Student: A phenylalanine sits on a strand at this site on NADPH-dependent 7-cyano-7-deazaguanine reductase. How does the minibinder meet it?

The target sequence is: MKDKQKILEVFPNPQPDRDYTIIHTSPEFTSVCPKTGQPDFAIIDLEYIPDEVCVELKSYKFYLGSYRNDGIYFEAVTNNILNDLVAVLQPRYIKITANWNPRGGISSVVIVEHTK

The starting binder, our first reference, is: QLNYVQLARRLANADSRAERLRYFEQIRAIILERARRRANGEPLDDDDDYDASKDYPAEQLIAFFQNFV

Backbone model:
Amino acid sequence: MKDKQKILEVFPNPQPDRDYTIIHTSPEFTSVCPKTGQPDFAIIDLEYIPDEVCVELKSYKFYLGSYRNDGIYFEAVTNNILNDLVAVLQPRYIKITANWNPRGGISSVVIVEHTK
Amino acid sequence: QLNYVQLARRLANADSRAERLRYFEQIRAIILERARRRANGEPLDDDDDYDASKDYPAEQLIAFFQNFV
């Protein structure tokens, strides 16, 4: 879990004097349901207002891909993504919205956010 | 012309079933074309590391997106 943070790379925010929102959408995030061993799929929206740094996109793609074989509840993985991005970016604002596949006929959206 | 990522985002946020179906149909077409190219040994536009279709059949990924309709 914490080793995945090292995958994330950053670059200097080119406009630190103005608040602006960055939205990155990942259409096919995958982890493994720890109870059933079946894949969990999600559309993941990252929305943040950068402070000193922005996340480098290729590293973010690799970071998300690192979960593909992890047996982890999708509530836990959504919170881990937030915590890792907060630790690396220290953003002014961040929100992760994860739109998960249904389980037992129940659709789940997990929304986590943090304000500096 | 919307790309795969833009379509997925719009599908997740669309208000009407007609819009969701329209985005889904385009997503399905993209997934099927990726699967066809992979089966034929043709290069994909994105040759990066991870793609869910490397681990799972195209129909499983299509079923995931269909759940939003």
């Amino acid at each position: 879990m914490k080793d995945k943070q090292k995958i994330l790379e950053v670059f200097p925010n080119p406009q630190p004097d103005r608040d602006y929102t960055i939205i990155h959408t990942s259409p096919e995030f995958t982890s493994v349901c720890p109870k059933t061993g079946q894949p969990d799929f999600a559309i993941i929206d990252l929305e943040y207002i950068p402070d000193e740094v922005c996340v480098e996109l290729k590293s973010y793609k690799f970071y998300l891909g690192s979960y593909r074989n992890d047996g982890i509840y999708f509530e836990a993985v959504t919170n881990n993504i937030l915590n890792d991005l907060v630790a690396v970016l220290q953003p002014r604002y961040i929100k992760i919205t994860a739109n998960w596949n249904p389980r037992g006929g129940i659709s789940s959206v997990v929304i986590v956010e943090h304000t500096k | 012309q919307l790309n795969y990522v833009q379509l997925a985002r719009r599908l997740a946020n669309a208000d009407s079933r007609a819009e969701r179906l329209r985005y889904f149909e385009q997503i399905r077409a993209i997934i099927l074309e990726r699967a066809r190219r992979r089966a034929n040994g043709e290069p994909l536009d994105d040759d990066d590391d991870y793609d869910a279709s490397k681990d799972y059949p195209a129909e499983q990924l299509i079923a995931f997106f269909q759940n939003f309709v």

Tutor: That is target Phe41, which binder helix 3 covers along with Ile43. Helix 1 lies over target Thr25 and Pro27, and a loop reaches target Arg68. Every structure and outcome here comes from prediction rather than measurement.

Student: What if binder Val5 goes to Gly and Arg9 to Ser? Val5 touches target Thr25 and Pro27; Arg9 touches Ile23 and Thr25 and forms a salt bridge with Asp45.

Tutor: Predicted affinity falls sharply, and no reliable pose emerges. The shorter residues probably give up both packing and charge pairing.

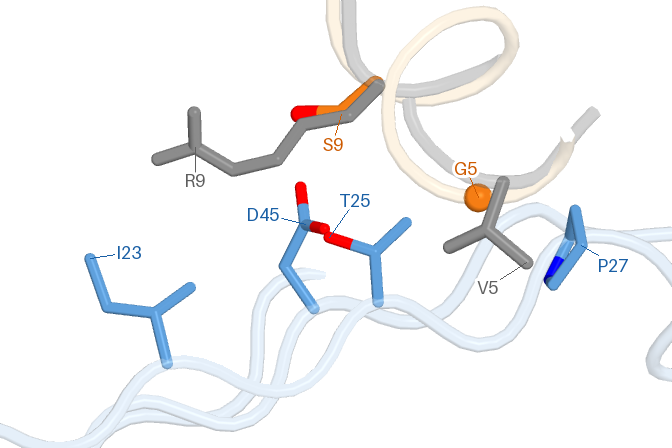
Arg9 to Ser and Val5 to Gly by target Ile23, Thr25, Pro27 and Asp45, with old side chains gray, new ones orange and target residues blue. In every panel, a dashed line is a polar contact in that particular model; the text goes by what most predictions agree on, which may be fewer bonds.

Student: And Asp48 to Met with Phe68 to Lys? The aspartate pairs with target Lys58 and Lys61; the ring rests on target Ile43 and Asn99.

Tutor: There is a large fall in predicted affinity, with the binder's placement uncertain. Lost salt bridges or a charge against nonpolar Ile43 could be responsible.

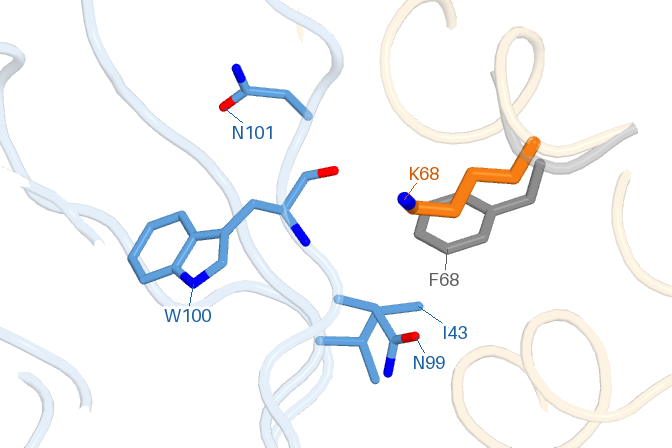
Phe68 to Lys, laid onto the earlier pose, near target Ile43 and Asn99.

Student: Ala52 touches target Glu28, and Gln60 target Phe41. What about Ala52 to Asn and Gln60 to Glu?

Tutor: Predicted affinity falls. Asn52 gains hydrogen bonds to Glu28, while Glu60 loses steady contact with Phe41. The contacts don't settle which mutation costs more.

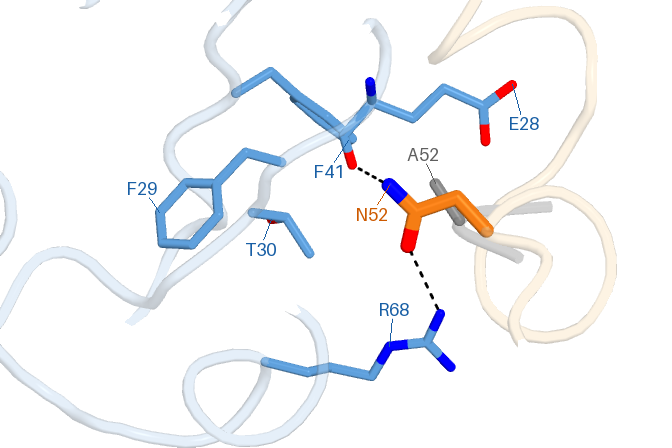
Ala52 to Asn beside target Glu28, Phe29 and Thr30.

Student: Take Ala12 to Val and Asp49 to Glu. Ala12, on helix 1, grazes target Ile43 and Asn99; loop residue Asp49 meets target Phe62.

Tutor: This mutant's predicted affinity falls. The binder sits differently, with Val12 against target Gly37 and Glu49 lacking a steady partner. Perhaps the original pose cannot accommodate the extra bulk.

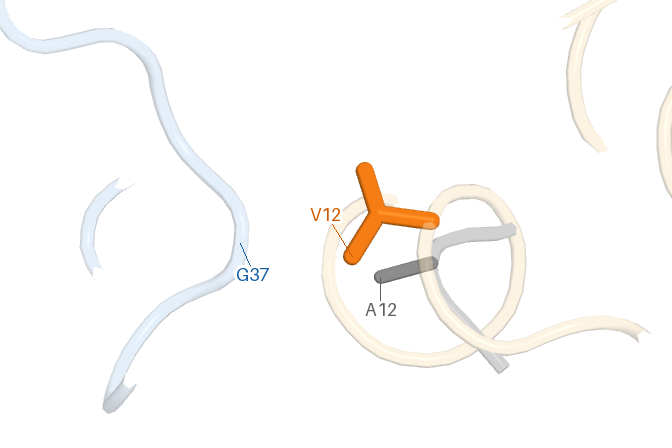
Ala12 to Val by target Gly37, with the old binder laid onto the new pose.

Student: What of Val5 to Lys, Ala12 to Ser, Tyr56 to Met and Phe65 to Tyr? Beyond those helix 1 contacts, Tyr56 touches target Thr30, Pro39 and Phe41, and Phe65 target Pro27 and Ile43.

Tutor: Predicted affinity falls steeply, leaving no dependable pose. Adding polar groups over nonpolar surface is a plausible cause.

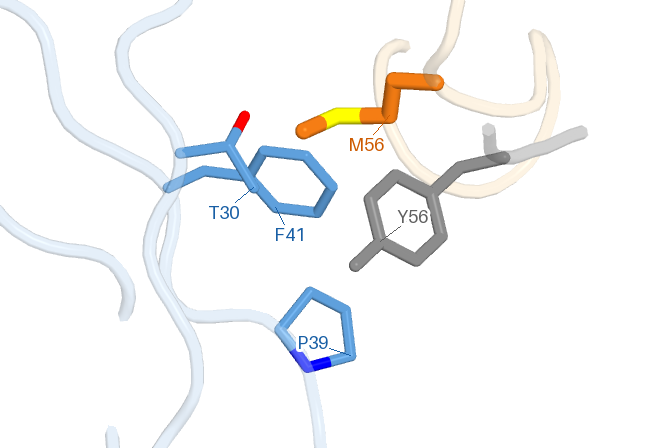
Tyr56 to Met, laid onto the earlier pose, near target Thr30, Pro39 and Phe41.

Student: And Ala12 to Arg, beside target Ile43, with Leu61 to His? Leu61, on helix 3, lies against target Glu28 and Phe41.

Tutor: Again predicted affinity falls far, and the pose is unresolved. Arginine may crowd the interface, and histidine may suit Phe41 less than an aliphatic chain does.

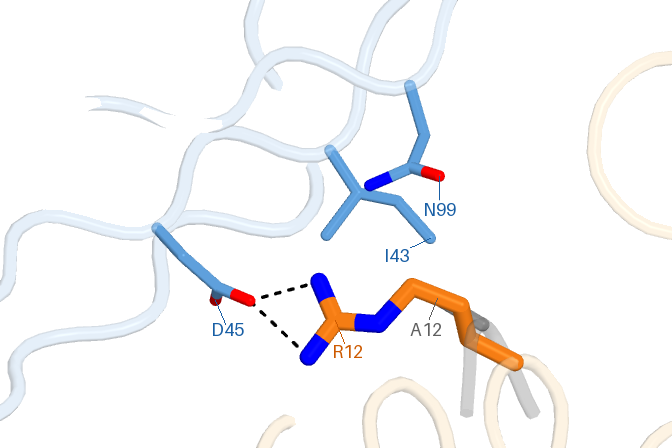
Ala12 to Arg near target Ile43, Asp45 and Asn99.

Student: In the loop, Tyr50 leans on target Arg68 and Ala52 on target Glu28. How do Tyr50 to Asp and Ala52 to Phe fare?

Tutor: Predicted affinity falls. With no trustworthy pose, it is only a guess that position 52 lacks room for a ring.

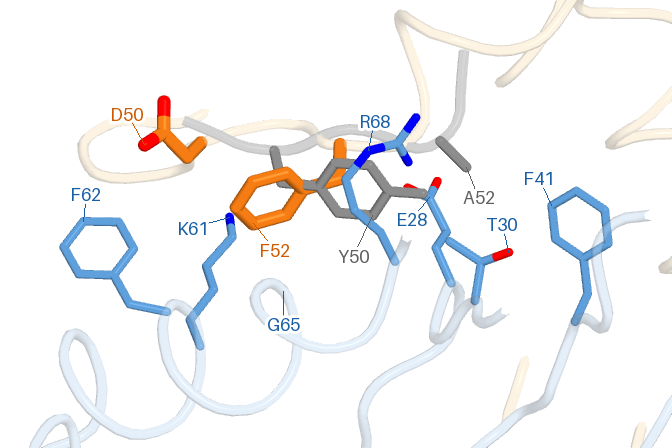
Ala52 to Phe and Tyr50 to Asp near target Glu28, Thr30 and Arg68.

Student: Consider Ala52 to Pro, Tyr56 to Phe, Gln60 to Glu and Leu61 to Val. The old residues cluster on target Glu28 and Phe41.

Tutor: The result is a fall in predicted affinity and an uncertain placement. Proline might constrain the loop, or valine might not reach far enough.

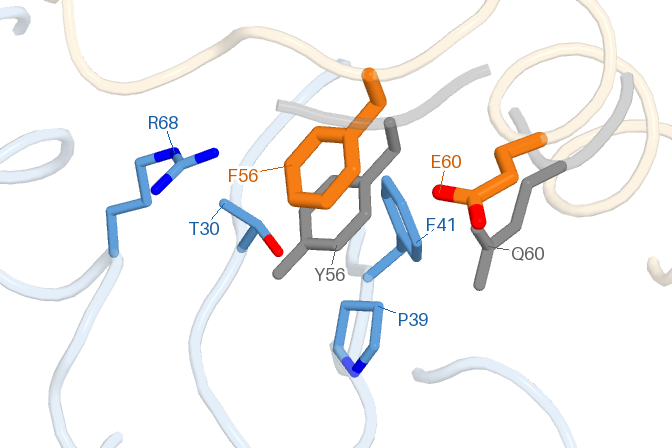
Tyr56 to Phe and Gln60 to Glu near target Pro39 and Phe41.

Student: What about Asp51 to Phe, Tyr56 to Leu, Phe65 to Leu and Phe68 to Tyr? Asp51 brushes target Glu28; the rings cover a patch including target Pro27, Phe41 and Ile43.

Tutor: Predicted affinity holds about level, so the reference stays. In a shifted pose, both leucines touch Phe41, and Tyr68 hydrogen-bonds to target Asn99 and Asn101. These gains may offset losses such as binder Ala8 leaving Pro27.

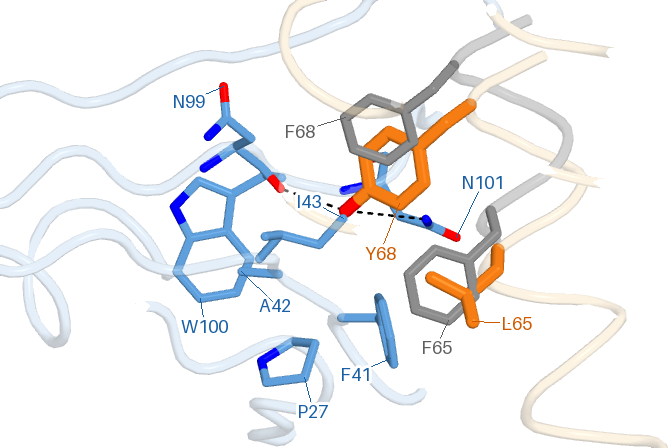
Phe68 to Tyr and Phe65 to Leu near target Phe41, Ile43, Asn99 and Asn101.

Student: And Tyr56 to Phe with Phe64 to Val? Both old rings touch target Phe41, and Phe64 also spans target Ala42, Ile43 and Asn101.

Tutor: Predicted affinity falls heavily, and no convincing pose remains. Valine is probably too small for that patch, though its effect isn't isolated.

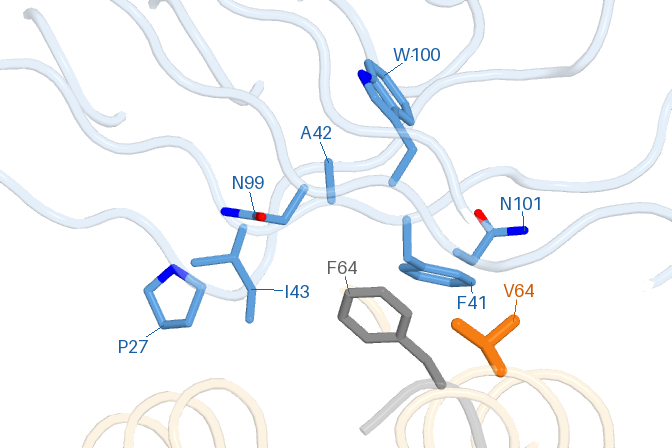
Phe64 to Val near target Phe41, Ala42, Ile43 and Asn101.

Student: Staying with the residues on target Phe41, what do Tyr56 to Arg and Gln60 to Glu do?

Tutor: Predicted affinity rises, and this mutant becomes the reference. Arg56 keeps the tyrosine's packing and hydrogen-bonds to target Thr30 and the backbones of Ser31 and Arg68, which may outweigh repulsion from Arg68. Glu60 stays on Phe41; it also appears in losing mutants, so its own contribution is unclear.

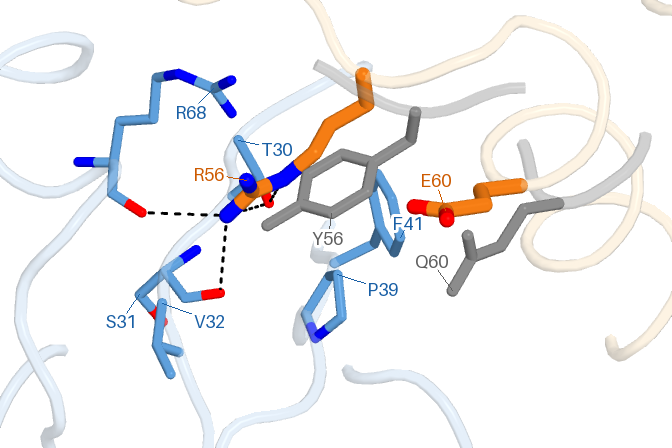
Tyr56 to Arg and Gln60 to Glu near target Thr30, Ser31, Phe41 and Arg68.

Student: From there, take Asp51 to Gly, Ala52 to Gly, Arg56 to Tyr and Leu61 to Ile. The first two now lack steady contacts, Arg56 has those hydrogen bonds, and Leu61 touches target Glu28 and Phe41.

Tutor: Predicted affinity rises again, and all four carry forward. Binder Gly52 hydrogen-bonds through its backbone to target Glu28 and Thr30, and binder Ser53 bonds to Glu28 too. Tyr56 loses the arginine's hydrogen bonds, but it and Ile61 preserve the packing. Glycine's flexibility may let the loop settle against the target.

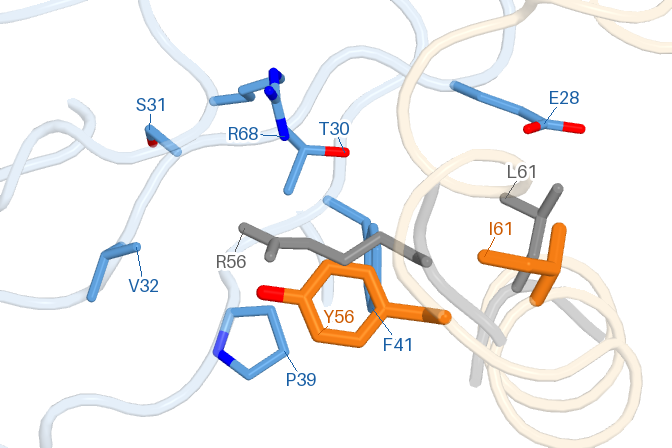
Arg56 to Tyr and Leu61 to Ile near target Glu28, Thr30, Pro39 and Phe41.

Student: How about Tyr4 to His and Val5 to Ile? Tyr4 touches target Pro27 and hydrogen-bonds to Glu28; Val5 sits on target Thr25 and Pro27.

Tutor: Predicted affinity is essentially unchanged, and neither mutation is kept. Both replacements make the same contacts, which likely explains it, although some loop hydrogen bonds rearrange.

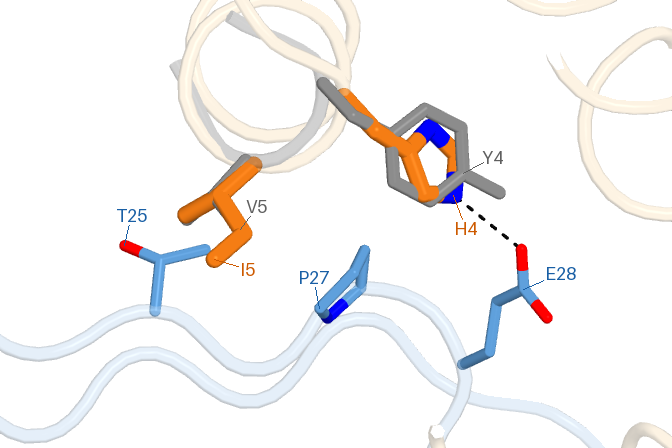
Tyr4 to His and Val5 to Ile by target Thr25, Pro27 and Glu28.

Student: And Asp48 to Thr with Asn67 to Gly? Asp48 has no steady partner in this reference; Asn67, late in helix 3, touches target Pro102.

Tutor: A rise in predicted affinity makes this the new reference. Thr48 has no steady partner either, and Gly67 only skims Pro102. Binder Ala8 gains target Ile43 while Tyr56 loses target Thr30. These contacts don't readily explain the gain.

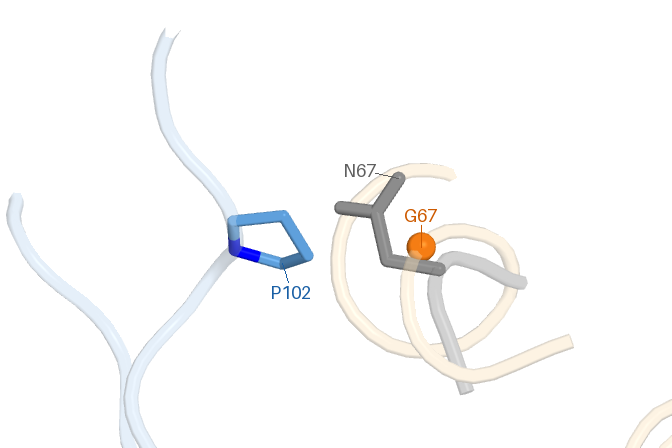
Asn67 to Gly beside target Pro102.

Student: What of Asp49 to Ser, Tyr56 to Phe, Phe64 to His and Gly67 to Ser? On the target, Asp49 touches Lys61, Tyr56 Pro39 and Phe41, Phe64 the Phe41 to Ile43 stretch, and Gly67 just reaches Pro102.

Tutor: Predicted affinity falls sharply. His64 and Ser67 hydrogen-bond to target Asn101, but His64 loses Ile43, and binder Gly52 loses bonds to target Glu28 and Thr30. The new polar contacts seem a poor trade.

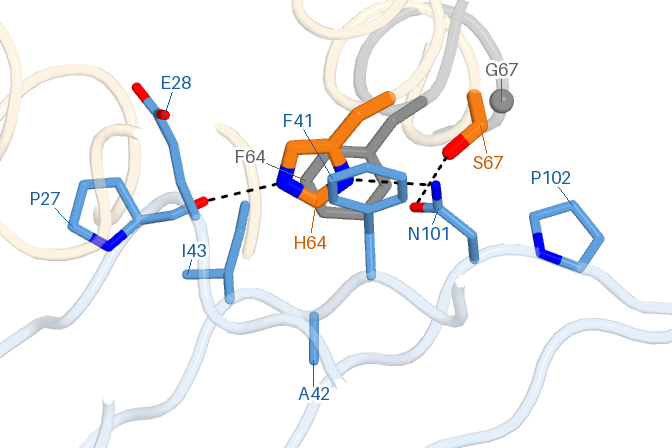
Phe64 to His and Gly67 to Ser near target Phe41, Ile43, Asn101 and Pro102.

Student: Asp55 forms a salt bridge with target Arg68, and Phe64 covers that same stretch. What happens with Asp55 to Gly and Phe64 to Ala?

Tutor: The fall in predicted affinity is large. Gly55 has no steady contact, Ala64 retains only target Phe41, and the loop's bonds rearrange. Either loss could matter, though every mutant lacking Phe64 fares much worse.

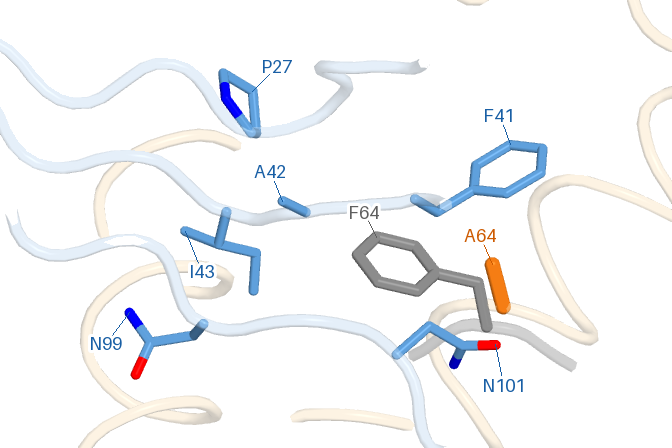
Phe64 to Ala near target Phe41, Ala42 and Ile43.

Student: And Tyr50 to Asn, Gly52 to Lys, Phe65 to Leu and Phe68 to His? Tyr50 now lies on target Pro27 and Glu28, Gly52 bonds to target Glu28 and Thr30, and both phenylalanines touch target Ile43.

Tutor: Predicted affinity falls steeply, with no reliable placement. Lysine may disturb the loop's close fit while the other mutations reduce nonpolar packing.

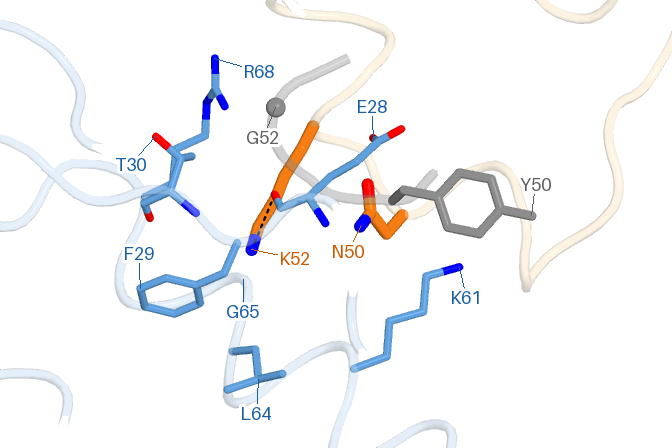
Gly52 to Lys and Tyr50 to Asn near target Glu28, Thr30 and Arg68.

Student: Which design comes out best?

Tutor: The one carrying Asp48 to Thr, Asp51 to Gly, Ala52 to Gly, Gln60 to Glu, Leu61 to Ile and Asn67 to Gly. Its predicted affinity is far above the start's, and its interface is confidently modelled.

Its sequence is: QLNYVQLARRLANADSRAERLRYFEQIRAIILERARRRANGEPLDDDTDYGGSKDYPAEEIIAFFQGFV

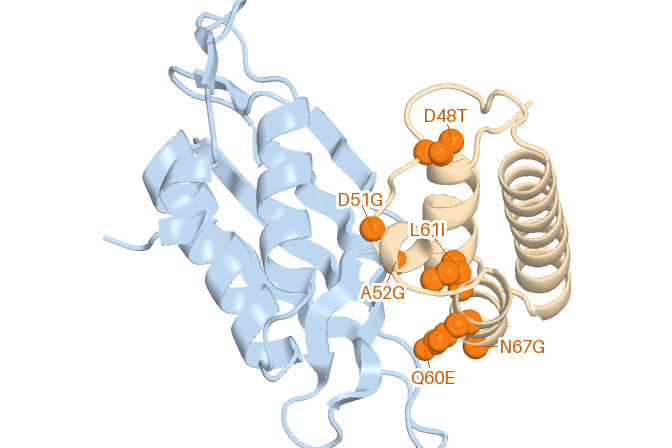
The whole final complex, with the target pale blue, the binder pale orange and side chains that differ from the start as orange spheres.

Student: So what does this target want from a binder?

Tutor: The predictions favor nonpolar cover for target Phe41, Ile43 and Pro27: binder Phe64 above all, an aliphatic residue at 61, a large hydrophobe at 65, and Phe or Tyr at 68. Position 56 can be Tyr or Arg. In the loop, they favor glycines at 51 and 52, with backbone hydrogen bonds from 52 to target Glu28 and Thr30, and Asp55 paired with target Arg68. On helix 1, they favor a hydrogen-bonding ring at 4, Val or Ile at 5, Ala at 12, and Arg9 paired with target Asp45.

Because the mutations come in groups, each preference is an inference. On that footing, the predictions argue against bulk at binder positions 12 and 52, charge at 68, and small or polar replacements for Phe64.